# Nanobody substitutions at a lactate dehydrogenase surface

The starting design is a 114-residue nanobody (VHH) modelled against a Hymenobacteraceae lactate dehydrogenase sequence, possibly a single domain of the enzyme. All structures and binding effects described here are computed, not measured. Residues are numbered sequentially along each chain, without an antibody numbering scheme.

Target: MKVIAYGIRPSEKGLLAQANHKKHEITLISNPLSAETAFYAQGKEAVIVFAPSGVSGHALKVLAALGIRFIATRFDGPGPGSPGKGTAARLGILWANVTVPSTPGQAPSLEDLQRAAAQTIRQLDDWQLLA

Starting design: QVQLVETGGGLVQPGGSLRLSCTASGFTISDHSMTWYRQAPGKQRELVAVIGKTGSTSNYTDSVRGRFTISRDNTKNMVYLQMNSLKPEDTAVYYCNVWGGTSWGQGTQVTVSS

Backbone model:
Amino acid sequence: MKVIAYGIRPSEKGLLAQANHKKHEITLISNPLSAETAFYAQGKEAVIVFAPSGVSGHALKVLAALGIRFIATRFDGPGPGSPGKGTAARLGILWANVTVPSTPGQAPSLEDLQRAAAQTIRQLDDWQLLA
Amino acid sequence: QVQLVETGGGLVQPGGSLRLSCTASGFTISDHSMTWYRQAPGKQRELVAVIGKTGSTSNYTDSVRGRFTISRDNTKNMVYLQMNSLKPEDTAVYYCNVWGGTSWGQGTQVTVSS
Repeated sequence: MKVIAYGIRPSEKGLLAQANHKKHEITLISNPLSAETAFYAQGKEAVIVFAPSGVSGHALKVLAALGIRFIATRFDGPGPGSPGKGTAARLGILWANVTVPSTPGQAPSLEDLQRAAAQTIRQLDDWQLLA
Repeated sequence: QVQLVETGGGLVQPGGSLRLSCTASGFTISDHSMTWYRQAPGKQRELVAVIGKTGSTSNYTDSVRGRFTISRDNTKNMVYLQMNSLKPEDTAVYYCNVWGGTSWGQGTQVTVSS
């Protein structure tokens, strides 16, 4: 599956690549997802959004217009929920949250970040069967 | 041209079941992933379920997972939604479509009320 990952931290790039094992064609960019950067998803099928406060309705409309069908979000901790999820459902975009397991007040361990990367890839694997 | 006709809606008590049918014409569904949407009064239309082209893989919104089953019959150009353990929150007009499609049928009303 052709995928673009927005806002990925340098420390997580290797973890995602190892979990992926070259299964999906994942383009990694450090830019956050916005209405302006959403056009970089042209030709892609899925989007991964790292550590966002949310996904704007404007960005979602651009992604839908480009043919994006899948969004996975990577929140650190419980986060503010999924503020863009309702708009995504209206646009026909499947949404998955991958939450990094953590104890309140503690940074995620390497093992937790590895597990989250593996969960993200499993979600892409499941979605690829729908395409 | 492209038409989608939804049937099988009705009034049912909580815990009941309904089976919705979608008849597609003007195109062959076998080339498309197919969806069900619903729209409750005063709310936005939302994706409920999606089924892949062959019918081997499906996905659901969390609120219906385990209760609803999407299926398809490509030879009849039809899509189905089996709805079990119905709740008042499932009250809506239900629509089928091609995934990403912009042409909508009339839908079929499902009302879950005691």

The nanobody sits across a strand carrying target L94 and a helix carrying target L130. Its V50 (CDR2) and W99 (CDR3) touch both leucines, and W99 also meets target R69 and F70 and hydrogen-bonds to R69 and the G92 backbone. In the framework, L47 forms a backbone hydrogen bond with target A89, Q44 rests against target R90, and D62 makes a salt bridge with target K85. Each design is built from and compared with the template, the best sequence up to that point.

## Design 1: T57F

Here T57F is examined, and predicted binding is essentially unaffected. The CDR2 threonine lies against target L129 and L130, and the larger phenylalanine also reaches D126. Elsewhere, the backbone of binder W99 loses its hydrogen bond to target R69, which may offset the added contact. The substitution is not kept.

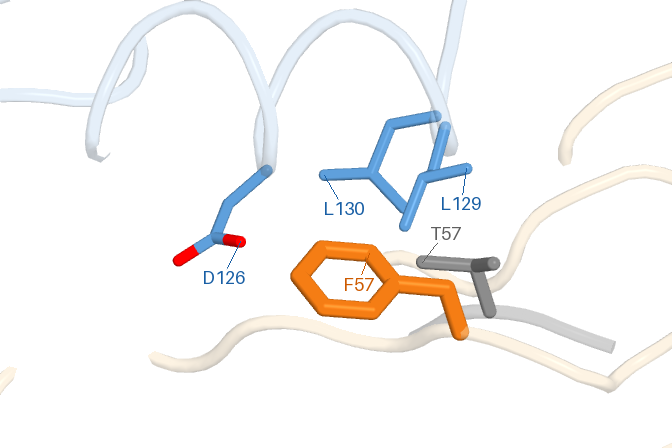
T57F beside target D126, L129 and L130, with the old side chain gray, the new one orange and target residues blue. Only one of the repeated predictions is pictured each time, with dashes for its possible hydrogen bonds; a bond that most other predictions lack is treated as absent in the text.

## Design 2: T57Y and W99Y

For T57Y with W99Y, the predicted verdict is strongly unfavorable. The variant cannot be placed reliably, and the template stands. Tyrosine is smaller than tryptophan and lacks its ring NH, so it may fit poorly among target R69, F70, G92, L94 and L130. The new tyrosine at binder position 57 could also contribute.

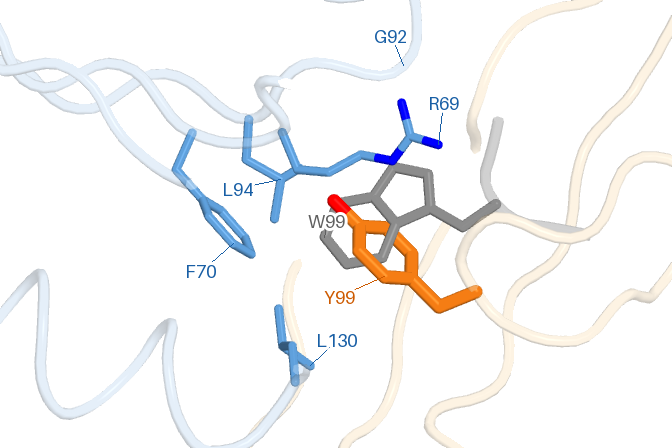
W99Y with target R69, F70, G92, L94 and L130.

## Design 3: V50I and G100E

Against the target, the V50I and G100E form is predicted to perform far worse than the template. Its position is uncertain, and it is dropped. Isoleucine may crowd target L94 and L130, while glutamate adds charge where the CDR3 glycine only grazes target R69. The two effects cannot be separated.

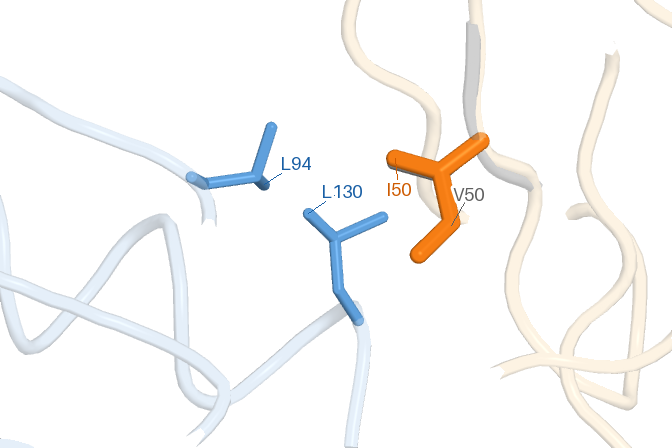
V50I overlaid on the template's pose, with target L94 and L130.

## Design 4: V50W and W99Q

V50W with W99Q amounts to a large downgrade in predicted binding. No dependable arrangement emerges, and neither is kept. Both original residues cover target L94 and L130. Replacing one with a bulky ring and the other with a polar amide plausibly disrupts this hydrophobic patch, though either alone might suffice.

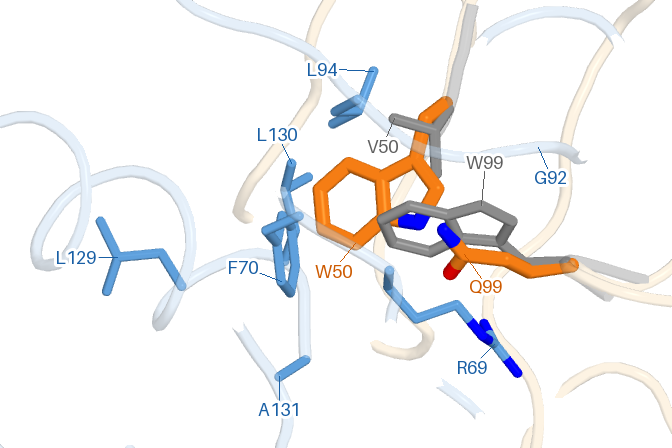
W99Q and V50W overlaid on the template's pose, with target R69, F70, L94 and L130.

## Design 5: W99S

Here W99S is examined, and predicted binding is greatly diminished. The variant has no well-defined placement and is discarded. This single substitution shows that the tryptophan matters: serine presumably cannot span the surface from target R69 and F70 to L94 and L130. Loss of the same ring may help explain designs 2 and 4.

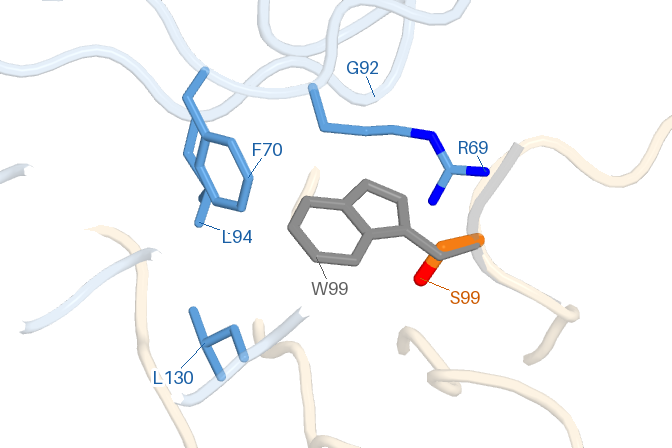
W99S overlaid on the template's pose, with target R69, F70, G92, L94 and L130.

## Design 6: N59Q and G100S

For N59Q with G100S, the predicted verdict is favorable. The CDR2 asparagine touches only target L94, whereas glutamine, one methylene longer, also reaches W127 and L130. Binder S100 makes the same marginal contact with target R69 as glycine, and binder W99 loses its backbone hydrogen bond to that arginine. The glutamine's reach is a plausible explanation, but neither substitution is tested alone. Both enter the template.

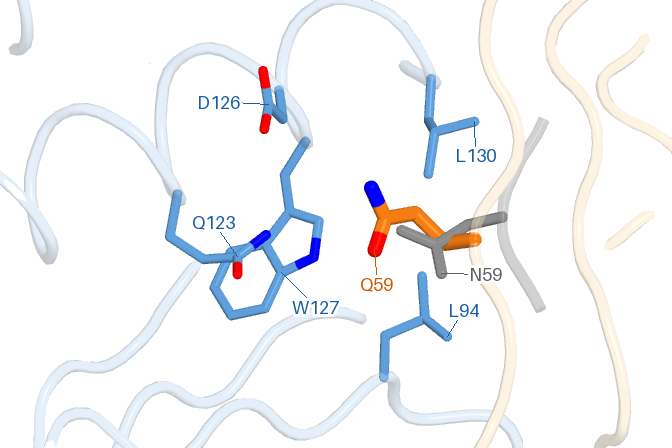
N59Q with target L94, Q123, D126, W127 and L130.

## Design 7: S33N

Against the target, the S33N form is predicted to perform better than the template. Serine and asparagine at this CDR1 position both hydrogen-bond to the backbone of target L130, so the contacts do not explain the gain. The amide may offer better bonding geometry. N33 is carried forward.

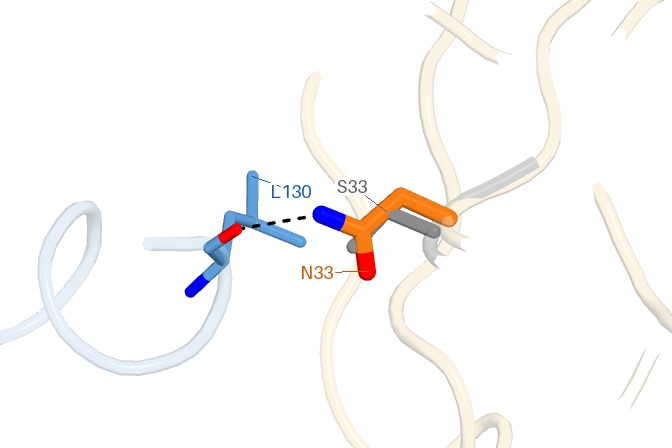
S33N beside target L130.

## Design 8: T57F

On the updated template, T57F is a neutral substitution for predicted binding. The ring retains target L129 and L130 and adds D126 and W127. Binder Q59 trades its packing against target W127 and L130 for hydrogen bonds to W127 and the W95 backbone. Binder N33 settles against target L130, while binder Y37 loses contact with target G92. These shifts appear to balance, and the template is unchanged.

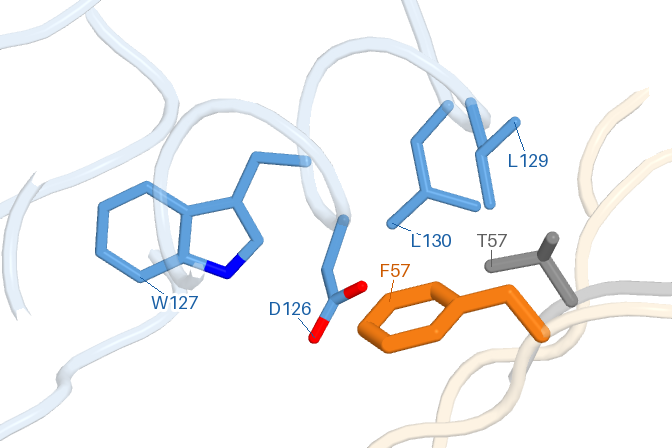
T57F with target D126, W127, L129 and L130.

## Design 9: N33W, V50Q and W99D

Here N33W, V50Q and W99D are examined together, and predicted binding falls sharply. The complex cannot be modelled with confidence, and all three are dropped. The variant replaces the amide bonded to target L130 and puts polar and charged groups where nonpolar surfaces cover target L94 and L130. Losing binder W99 may be enough in itself.

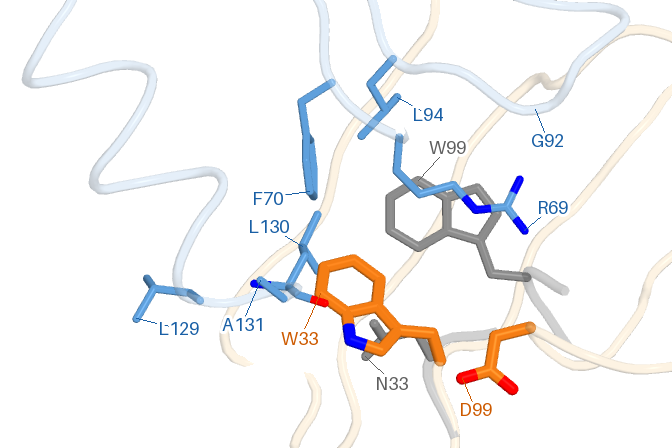
W99D and N33W overlaid on the template's pose, with target R69, F70, L94 and L130.

## Design 10: N33W, V50S and S100L

For N33W, V50S and S100L, the predicted verdict is strongly unfavorable. Placement is unreliable although binder W99 remains, and the template stands. Serine may leave target L94 and L130 poorly covered, and tryptophan may be too large for the asparagine's site. The effect of leucine near target R69 cannot be read separately.

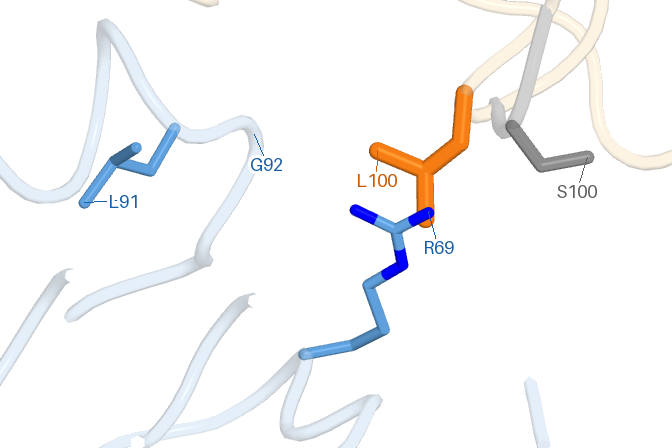
S100L overlaid on the template's pose, with target R69, L91 and G92.

## Design 11: H32K and T57F

Against the target, the H32K and T57F form is predicted to perform on a par with the template. Neither histidine nor lysine at CDR1 position 32 makes a persistent contact. Binder F57 meets target D126, W127 and L130 but lacks the threonine's contact with L129. Binder N33, Y37 and Q59 shift as in design 8. The pair is not adopted.

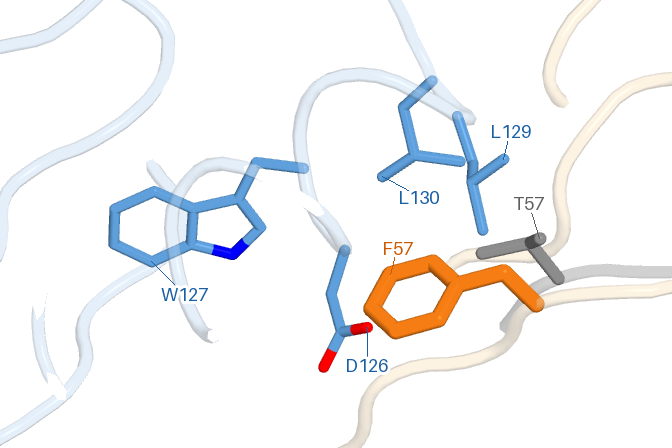
T57F with target D126, W127, L129 and L130.

## Design 12: V50A and S100R

V50A with S100R represents a large downgrade in predicted binding. The binding geometry is uncertain, and both are discarded. Alanine could leave a gap over target L94 and L130, while arginine brings a positive charge near target R69. Either could be responsible.

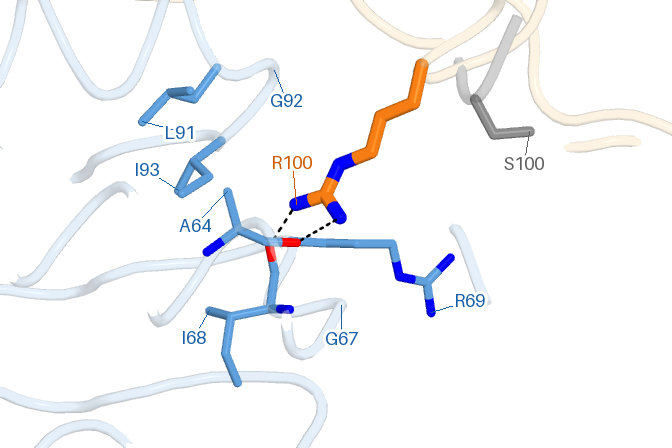
S100R with target A64, G67, I68, R69 and G92.

## Design 13: T57F and T102N

Here T57F and T102N are examined, and predicted binding is about the same. Binder F57 again extends the threonine's contacts to target D126 and W127, with the same neighboring shifts as in design 8. CDR3 position 102 has no lasting target contact with either side chain. The template is retained.

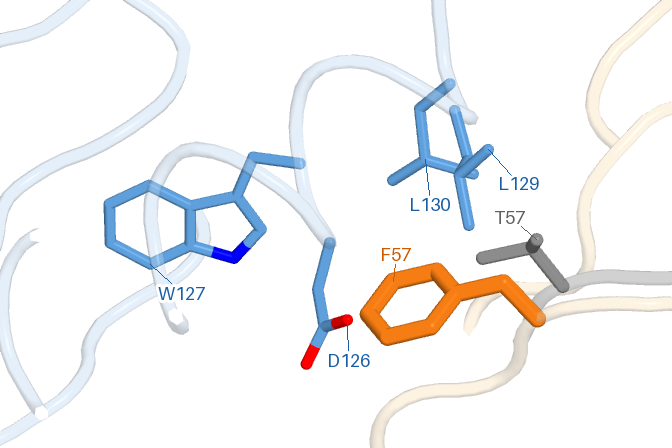
T57F with target D126, W127, L129 and L130.

## Design 14: V50L

For V50L, the predicted verdict is strongly unfavorable. The variant finds no reliable position and is dropped. Leucine is hydrophobic like valine but longer and differently branched, so the space against target L94 and L130 appears to select for shape. This agrees with the losses seen with isoleucine, tryptophan, glutamine, serine and alanine here, although each came with other substitutions.

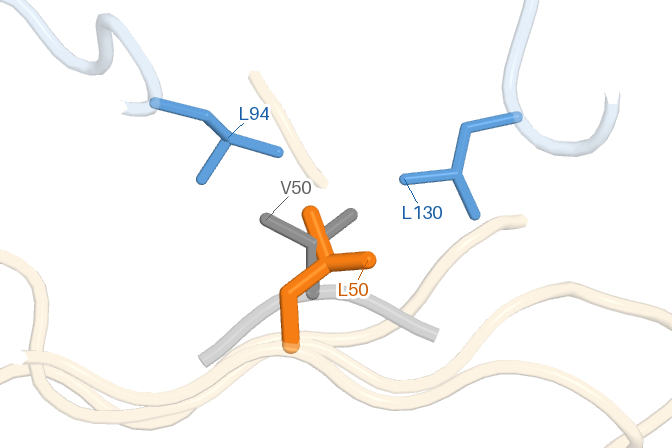
V50L with target L94 and L130.

## Design 15: Q59E

Against the target, the Q59E form is predicted to perform far worse than the template. Glutamate keeps the glutamine's contacts with target L94, W127 and L130 but places a negative charge near target D126. Binder W99 also loses contact with target L130. Because the two side chains are so similar in shape, repulsion and the cost of partly burying a charge are likely causes. Q59 stays.

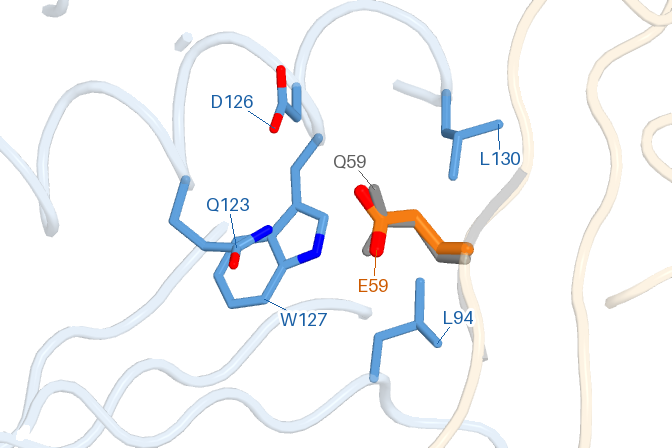
Q59E with target L94, Q123, D126, W127 and L130.

## Design 16: H32K, T57F and S100W

H32K, T57F and S100W together are an upgrade to predicted binding. Where serine only brushes target R69, tryptophan lies against A64, G67, I68, R69 and G92 and hydrogen-bonds to the G92 backbone. Binder K32 has no stable contact, while F57 covers target D126, W127, L129 and L130, with the neighboring shifts of design 8. H32K with T57F is neutral on this same template in design 11, so the gain can be assigned to S100W in this background. All three are kept.

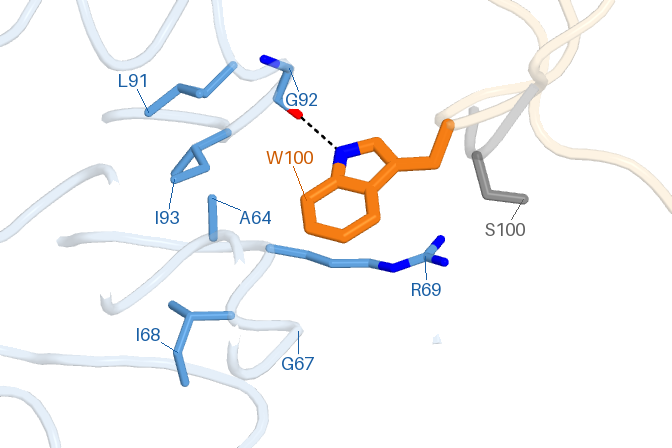
S100W with target A64, G67, I68, R69 and G92.

## The resulting nanobody

Design 16 is the best overall. It carries H32K, S33N, T57F, N59Q and G100W relative to the start, has a confidently modelled interface, and is predicted to bind far better than the starting design.

Final sequence: QVQLVETGGGLVQPGGSLRLSCTASGFTISDKNMTWYRQAPGKQRELVAVIGKTGSFSQYTDSVRGRFTISRDNTKNMVYLQMNSLKPEDTAVYYCNVWWGTSWGQGTQVTVSS

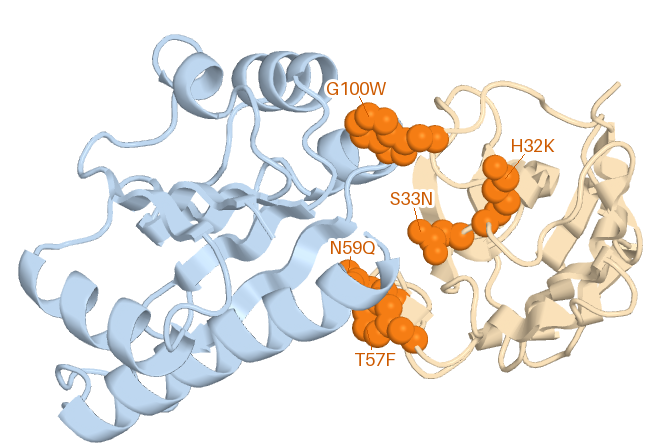
The whole final complex, with the target pale blue, the binder pale orange and side chains that differ from the start as orange spheres.

## What the predictions favor at this target

The predictions favor a closely fitted hydrophobic cover over target L94 and L130, supplied by binder V50 and W99. Every design that replaces either fares far worse, even with the conservative V50L. A second tryptophan at binder position 100 is favored, probably because it covers the surface around target A64 and G67 to R69 while bonding to the G92 backbone.

Around this core, the predictions favor neutral amides: binder N33 at the backbone of target L130, and binder Q59 beside target W95 and W127. The framework retains L47 against target A89, G92 and L94, and the salt bridge from D62 to target K85, though neither position is varied. Binder position 57 accepts threonine or phenylalanine about equally, so added contact alone does not ensure a predicted gain, and the substitutions at 32 and 102 appear incidental. The changes to avoid are reshaping V50, removing the W99 ring, and placing a negative charge at binder position 59 near target D126.